Reading the interface between a minibinder and a MafI family immunity protein

The target is a MafI family immunity protein from Rhizobium, or possibly one domain of it: MDIENRLTELIRDFGRRLPDECIREYVSLAEHNECAVALENLCTQLYEYDVVPTPGELIVIQELSDGLHQERETWDFLGRADL

Its site is a largely helical surface rich in acidic side chains. Facing it is a minibinder of 72 residues, which starts as: MSEEAEEAFLKVRRHRMLRAEAEEQGIEVPRGPPEEGSVRALVEDVAEEAARRGLSDEEAMALFRERLEARR

The two are predicted to dock like this:
């Protein structure tokens, strides 16, 4: 399964925790070969909306960030609410 | 990068920058759905306006600081 498909599935997983507009925007970015921008937007809005990813979701975020060659700072603030 | 992606990238960066500025001034910016009239909503409004007007990071910051002061 490629990065785009994994990212799109992850974004839709947050569909009831983030505004539908955000979901549509980030899926559109991913589908137009802008996965890095989509992931960064997703992570920022998860923080802004006080949505704490599950450990499983955080693992997927970490794996996608690594595959897209993004810095840890893109997502590491999402895990601080727990440890 | 498309125009839509550039706009999204700038908006995210400014969101983070403006929240950090408010917190640096000692203003708590609560997380969650933005309430009308809150600083949280102001961050979103300024980021959106800056993207729409093509403002620089410095111009966006100045606009945010002006709006913060006006809300006192």
């Amino acid at each position: 399964m490629d990065i785009e498909n994994r990212l799109t599935e992850l974004i839709r997983d947050f569909g009831r925790r983030l505004p539908d507009e955000c979901i549509r925007e980030y899926v559109s970015l991913a589908e137009h070969n802008e996965c890095a921008v989509a992931l960064e937007n997703l992570c920022t809005q998860l923080y802004e909306y006080d949505v704490v990813p599950t450990p499983g979701e955080l693992i997927v975020i970490q794996e996608l960030s690594d595959g897209l060659h993004q810095e840890r700072e893109t997502w590491d603030f999402l895990g601080r609410a727990d440890l | 990068m498309s125009e839509e992606a550039e706009e999204a990238f700038l908006k995210v960066r400014r969101h983070r920058m403006l929240r950090a500025e408010a917190e640096e001034q000692g203003i708590e910016v609560p997380r969650g759905p933005p309430e009308e009239g809150s600083v949280r909503a102001l961050v979103e409004d300024v980021a959106e306006e800056a993207a729409r007007r093509g403002l620089s990071d410095e111009e966006a910051m100045a606009l945010f600081r002006e709006r913060l002061e006006a809300r006192r």

The site runs from the target's Leu29 and Glu34, through Glu40, Asn41 and Thr44, to Tyr47, Glu48, Tyr49 and Asp50. The binder covers it with helix 1, a loop and part of helix 2.

All structures and outcomes here are computed predictions, untested in the laboratory. Each step makes substitutions in the incumbent, the best binder so far, and only an improvement is carried forward.

Binder Glu23, on helix 1, has no steady partner on the target. What does reversing its charge with Glu23Arg do?

Prediction: The binder is less likely to bind, by the model, and cannot be placed reliably. The contacts do not explain why.

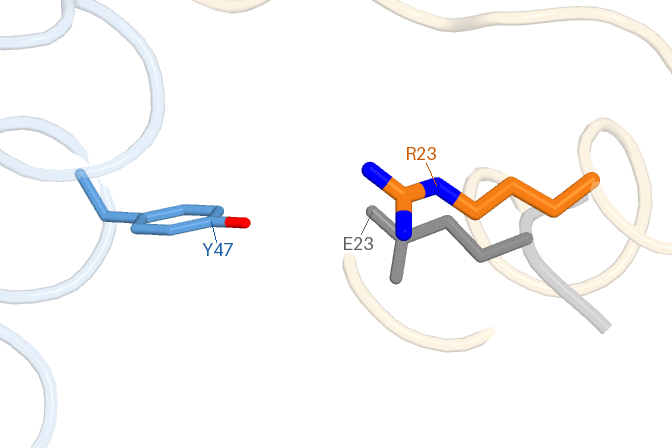
Glu23Arg near target Tyr47, with the old side chain gray, the new one orange and the target's residues blue. These views use one predicted model apiece and draw its polar contacts as dashes; a bond that most other predictions lack is treated as absent in the text.

Binder Arg16 forms a salt bridge with target Glu40 and a hydrogen bond to Thr44. How does Arg16Tyr fare?

Prediction: Predicted affinity falls, and the pose becomes uncertain. A neutral ring cannot keep the salt bridge and may fit poorly where a flexible chain lies.

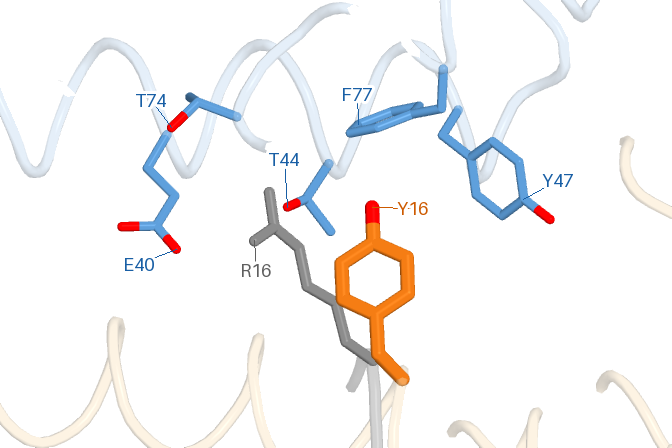
Arg16Tyr with target Glu40, Thr44 and Tyr47.

Binder Val12 rests against target Glu40, Asn41 and Thr44, while binder Glu44, on helix 2, grazes target Tyr49. What follows from Val12Phe with Glu44Tyr?

Prediction: Predicted affinity falls sharply, with no convincing placement. Crowding at position 12 is plausible, but either ring could be responsible.

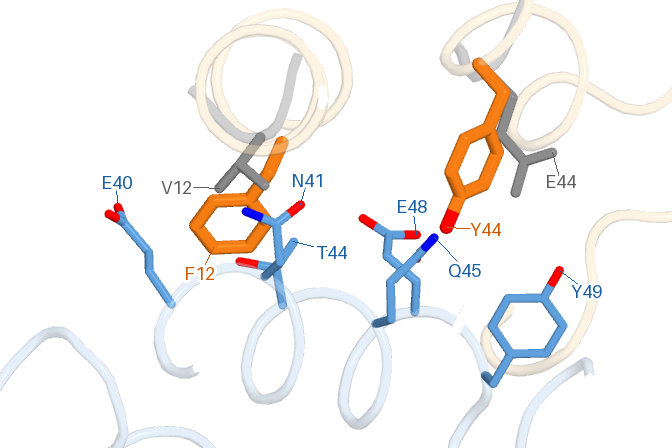
Val12Phe and Glu44Tyr overlaid on the earlier pose, with target Glu40, Asn41, Thr44 and Tyr49.

Binder Arg16 holds target Glu40 and Thr44, binder Arg19 lies against target Tyr47 and pairs with Glu48, and binder Pro34 meets target Tyr49. What about Arg16Ser, Arg19Phe and Pro34Ile together?

Prediction: By the model, binding is far less likely, and no clear pose emerges. Removing both arginines from an acidic surface probably hurts, though the three effects cannot be separated.

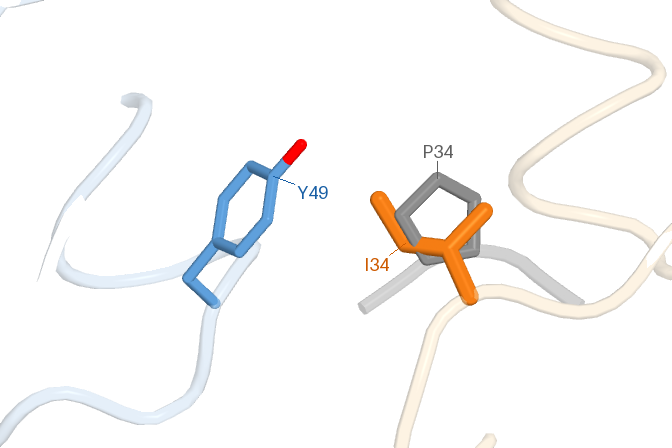
Pro34Ile overlaid on the earlier pose, beside target Tyr49.

In the binder's loop, Arg31 leans on target Tyr47 and forms a salt bridge with Asp50, close to the target's similarly charged Arg80. What does Arg31Leu do?

Prediction: There is a large fall in predicted affinity, and the placement is unreliable. The attraction to Asp50 seems to outweigh any repulsion from Arg80.

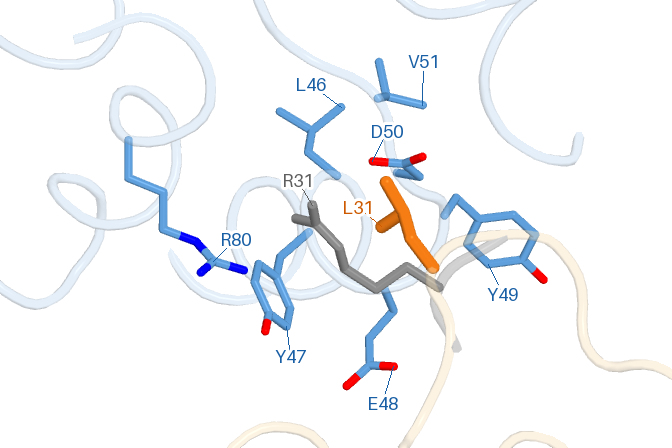
Arg31Leu overlaid on the earlier pose, with target Tyr47, Asp50 and Arg80.

Binder Arg19 touches target Tyr47 and pairs with Glu48. How does Arg19Lys, which keeps the charge, compare?

Prediction: Predicted affinity falls, leaving the pose in doubt. Charge alone appears insufficient; arginine's longer reach and flat guanidinium group may serve ring and carboxylate at once.

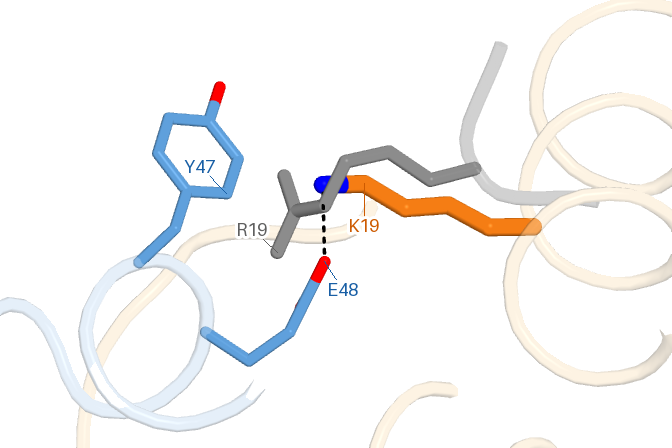
Arg19Lys with target Tyr47 and Glu48.

Binder Glu44 only brushes target Tyr49. What happens with Glu44Gln?

Prediction: Predicted affinity rises, and this becomes the incumbent. Gln44 makes a hydrogen bond to Tyr49. The amide probably helps both through that bond and by removing a negative charge near an acidic surface.

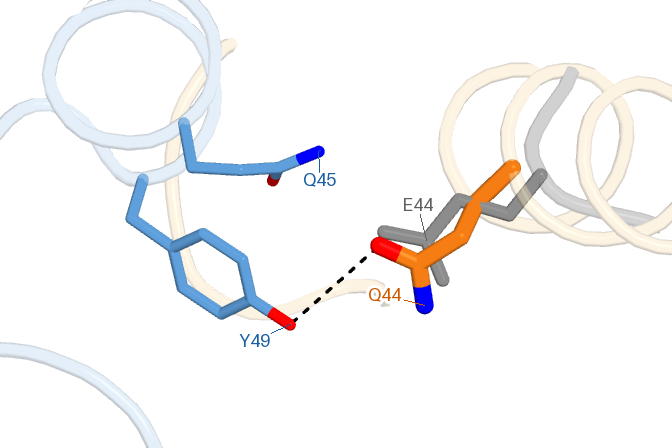
Glu44Gln with target Gln45 and Tyr49.

Binder Ala8 sits against target Leu29, its backbone hydrogen bonded to Asn41, and binder Val12 still meets target Glu40, Asn41 and Thr44. What of Ala8Arg with Val12Leu?

Prediction: The model finds this variant far less likely to bind and gives it no dependable pose. Larger side chains on neighboring turns may push helix 1 away from the target.

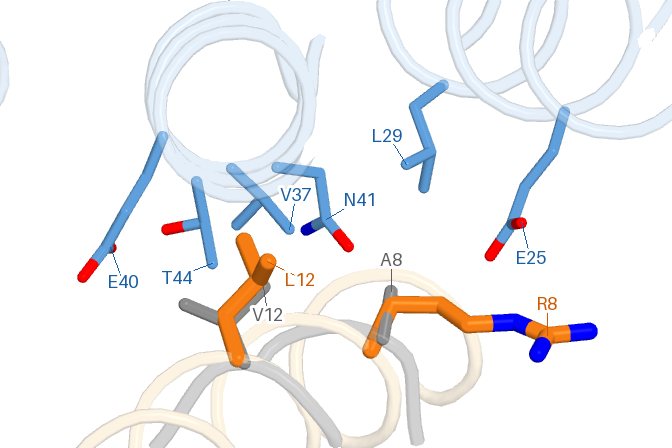
Ala8Arg and Val12Leu overlaid on the earlier pose, with target Leu29, Asn41 and Thr44.

Binder Arg40 grips target Glu48 by both side chain and backbone, while binder Val12 lies over target Glu40, Asn41 and Thr44. Where do Val12Tyr and Arg40Glu lead?

Prediction: Predicted affinity falls steeply, and the arrangement is unresolved. The new glutamate would face Glu48 with a like charge, and the tyrosine may add crowding.

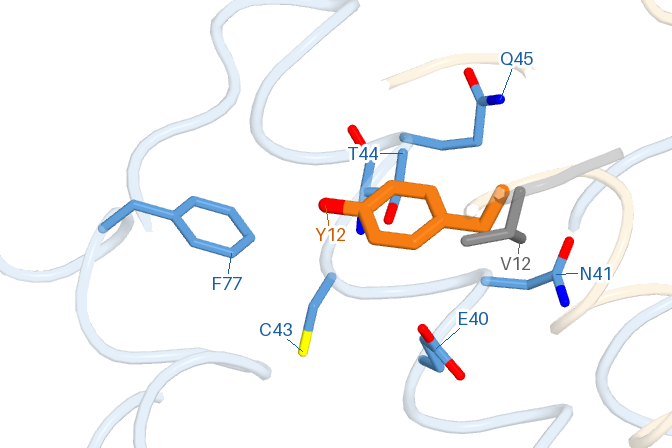
Val12Tyr overlaid on the earlier pose, with target Glu40, Asn41 and Thr44.

Binder Val12 offers target Glu40, Asn41 and Thr44 a nonpolar side chain. What does Val12Asn change?

Prediction: Binding becomes more likely, by the model, and Asn12 is kept. It nestles against Asn41 and Thr44 and hydrogen bonds to the latter, although binder Arg16 loses its bonds to Glu40 and Thr44. A compact amide apparently suits this polar patch.

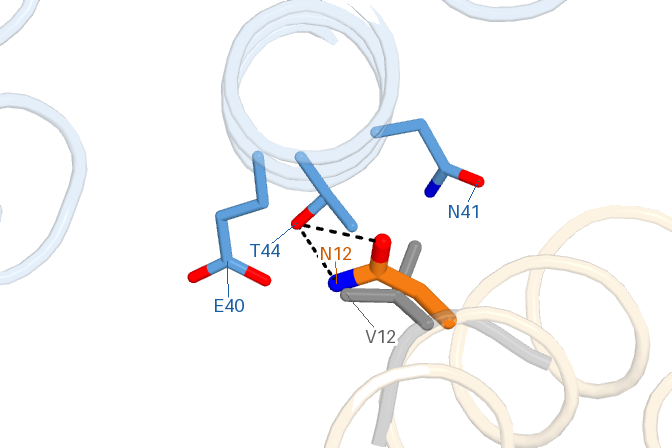
Val12Asn with target Glu40, Asn41 and Thr44.

Binder Phe9 skims target Val37 and Glu40, binder His15 hydrogen bonds to target Gln45 and touches Glu48, and binder Glu36, in the loop, has no steady partner. What comes of Phe9Tyr, His15Arg and Glu36Pro?

Prediction: Predicted affinity rises, and all three join the incumbent. Arg15 hydrogen bonds to target Asn41 and lies along Thr44 and Gln45, while Tyr9 stays marginal and Pro36 unengaged. Hydrogen bonds also appear from binder Ser2, Asn12 and Arg16 to target Glu34, Glu40 and Thr44, respectively, though binder Arg19 loses packing against Glu48. Arg15 is the likeliest contributor, but this step does not isolate it.

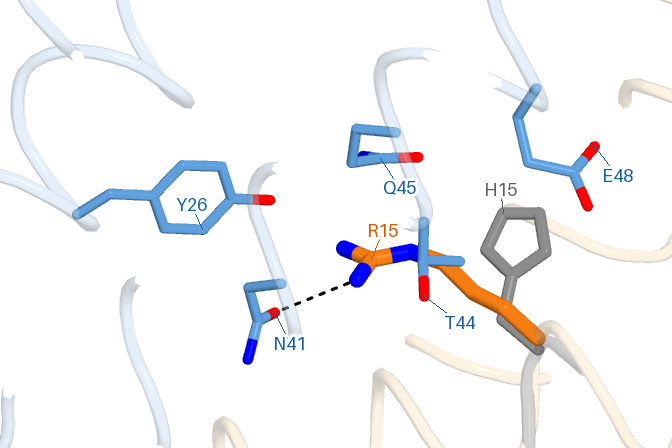
His15Arg with target Asn41, Thr44, Gln45 and Glu48.

Binder Arg14 makes no lasting contact, and binder Arg16 now hydrogen bonds to target Thr44. How do Arg14Tyr and Arg16Lys fare?

Prediction: The design is more likely to bind, by the model, so both are carried forward. Tyr14 finds no partner, Lys16 just reaches Thr44, and binder Arg15 gains a hydrogen bond to target Gln45. The benefit may be indirect, since the new residues' own contacts do not explain it.

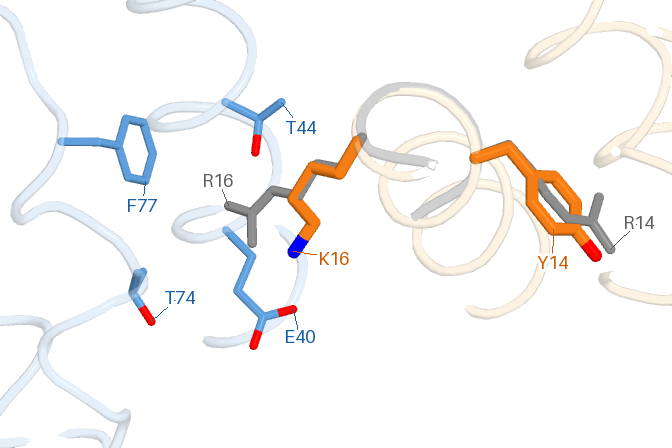
Arg16Lys and Arg14Tyr with target Glu40 and Thr44.

Binder Lys11 forms a salt bridge with target Glu25, and binder Asn12 hydrogen bonds to target Thr44 and the Glu40 backbone. What do Lys11Gln and Asn12Phe do?

Prediction: Predicted affinity falls. Gln11 has no steady contact, Phe12 lies against Glu40 and Thr44 without hydrogen bonds, and binder Glu4 lets go of target Ser28 and Leu29. The ring's packing presumably fails to repay the lost polar contacts.

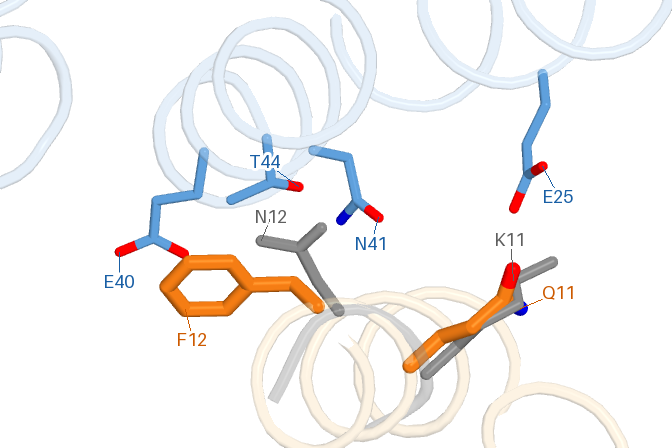
Asn12Phe and Lys11Gln with target Glu25, Glu40, Asn41 and Thr44.

Binder Ala8 adjoins target Leu29 and Asn41, and binder Lys16 lightly touches target Thr44. What about Ala8Asp with Lys16Tyr?

Prediction: Binding is far less likely, by the model, with no trustworthy pose. Aspartate would bring negative charge beside a leucine and near target Glu25, though tyrosine at 16, unfavorable alone earlier, may share the blame.

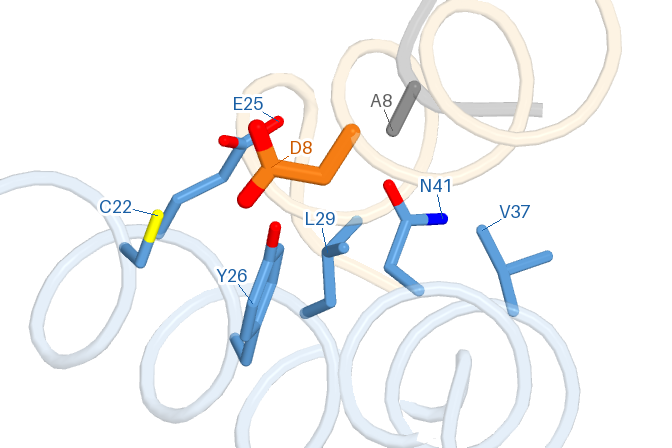
Ala8Asp overlaid on the earlier pose, with target Glu25, Leu29 and Asn41.

Binder Asn12 engages target Glu40, Asn41 and Thr44. What happens when Asn12Gly removes its side chain?

Prediction: Predicted affinity falls a long way. Gly12 scarcely reaches Asn41 and Thr44, the amide's hydrogen bonds are gone, and binder Glu4 loses its bond to target Ser28. Glycine probably leaves a gap and may also loosen the helix.

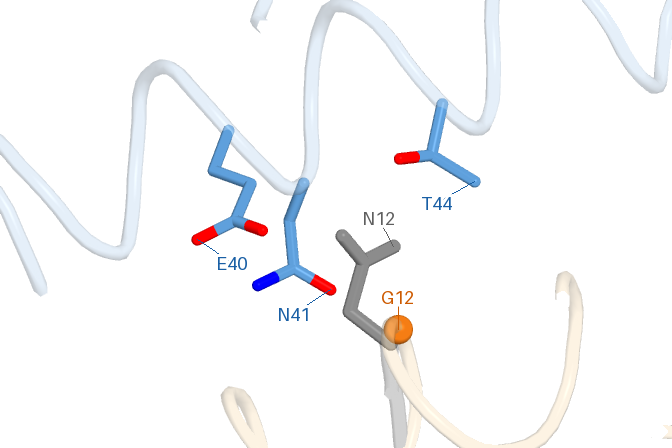
Asn12Gly with target Glu40, Asn41 and Thr44.

Binder Arg15 hydrogen bonds to target Asn41 and Gln45 and rests on Thr44. How does Arg15Phe compare?

Prediction: The model makes it less likely to bind. Phe15 settles against target Gln45 and Glu48, and binder Asn12 loses its bond to the target's Glu40 backbone. This position seems to favor hydrogen bond donors, which the ring lacks.

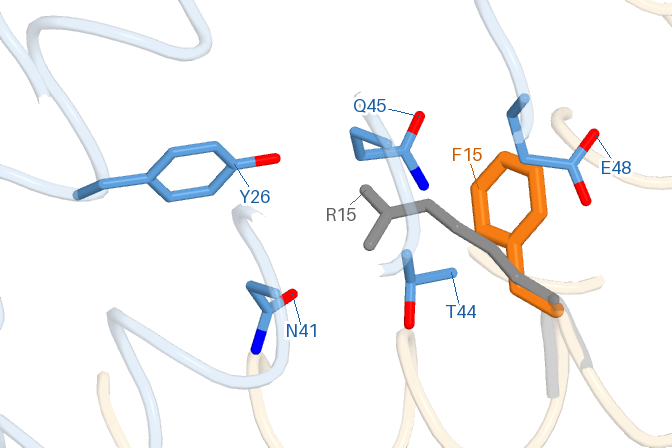
Arg15Phe with target Asn41, Gln45 and Glu48.

Binder Ala8 contacts target Leu29 and Asn41, a turn from binder Asn12 and its bonds to target Glu40 and Thr44. What results from Ala8Lys with Asn12Phe?

Prediction: Predicted affinity falls heavily, and the binder has no well-defined placement. The earlier Phe12 variant suffers less, which suggests that lysine fits badly at position 8, although neither step isolates one substitution.

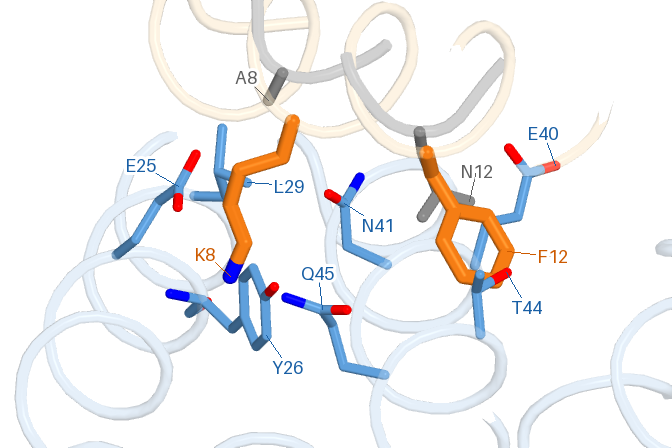
Asn12Phe and Ala8Lys overlaid on the earlier pose, with target Leu29, Glu40, Asn41 and Thr44.

Binder Glu4, early in helix 1, hydrogen bonds to target Ser28 and touches Leu29. What does Glu4Met do?

Prediction: Predicted affinity is essentially unchanged, and the incumbent keeps Glu4. Met4 lies across target Ser28, Leu29 and His32, so broader packing may offset the lost hydrogen bond.

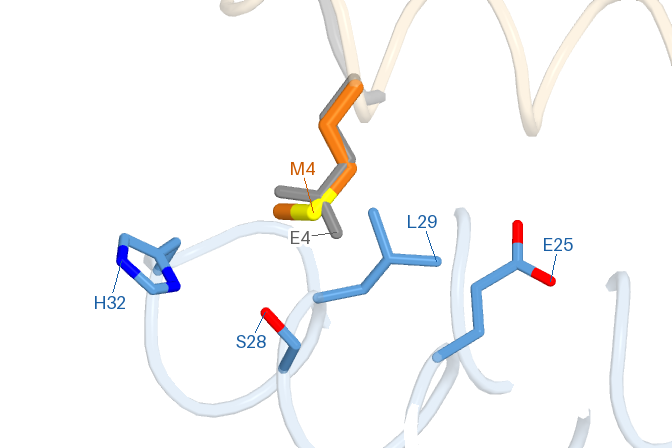
Glu4Met with target Ser28, Leu29 and His32.

The best design overall carries Phe9Tyr, Val12Asn, Arg14Tyr, His15Arg, Arg16Lys, Glu36Pro and Glu44Gln. By the model, it is far more likely to bind than the starting design, and its interface is predicted with confidence.

Its sequence is: MSEEAEEAYLKNRYRKMLRAEAEEQGIEVPRGPPEPGSVRALVQDVAEEAARRGLSDEEAMALFRERLEARR

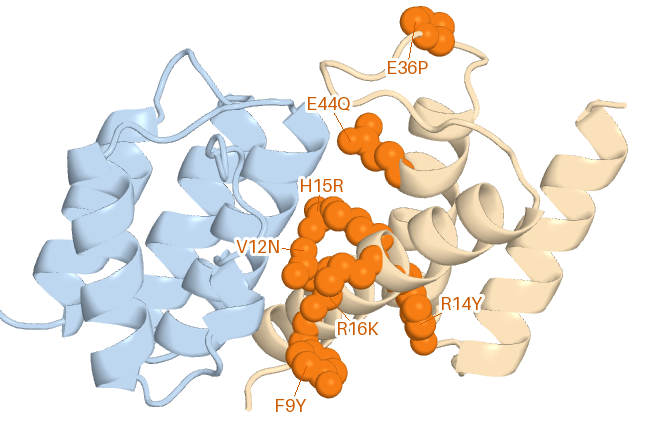
The whole final complex, with the target pale blue, the binder pale orange and the side chains that differ from the start as orange spheres.

What, then, does this target want from a binder? The predictions favor arginines at binder positions 19, 31 and 40, set against target Tyr47, Glu48 and Asp50. Beside them, the backbone of binder Gly32 bonds to that of Glu48, and target Tyr49 is met by binder Pro33, Pro34 and a neutral amide at 44.

Along the binder's helix 1, they favor a small Ala8 against target Leu29, Lys11 opposite target Glu25, a compact hydrogen-bonding Asn12 at target Thr44, and a long donor, Arg15, reaching target Asn41 and Gln45. Support for Ala8, Lys11, Pro34 and Arg40 comes only from contacts and combined substitutions. Binder position 4 accepts glutamate or methionine, and 16 accepts arginine or lysine.

The predictions argue against large or charged residues at 8, glycine or bulky side chains at 12, phenylalanine at 15, tyrosine at 16, and replacing the salt-bridging arginines, even with lysine at 19. Acidic as this surface is, positive charge appears useful mainly where it has a particular partner within reach.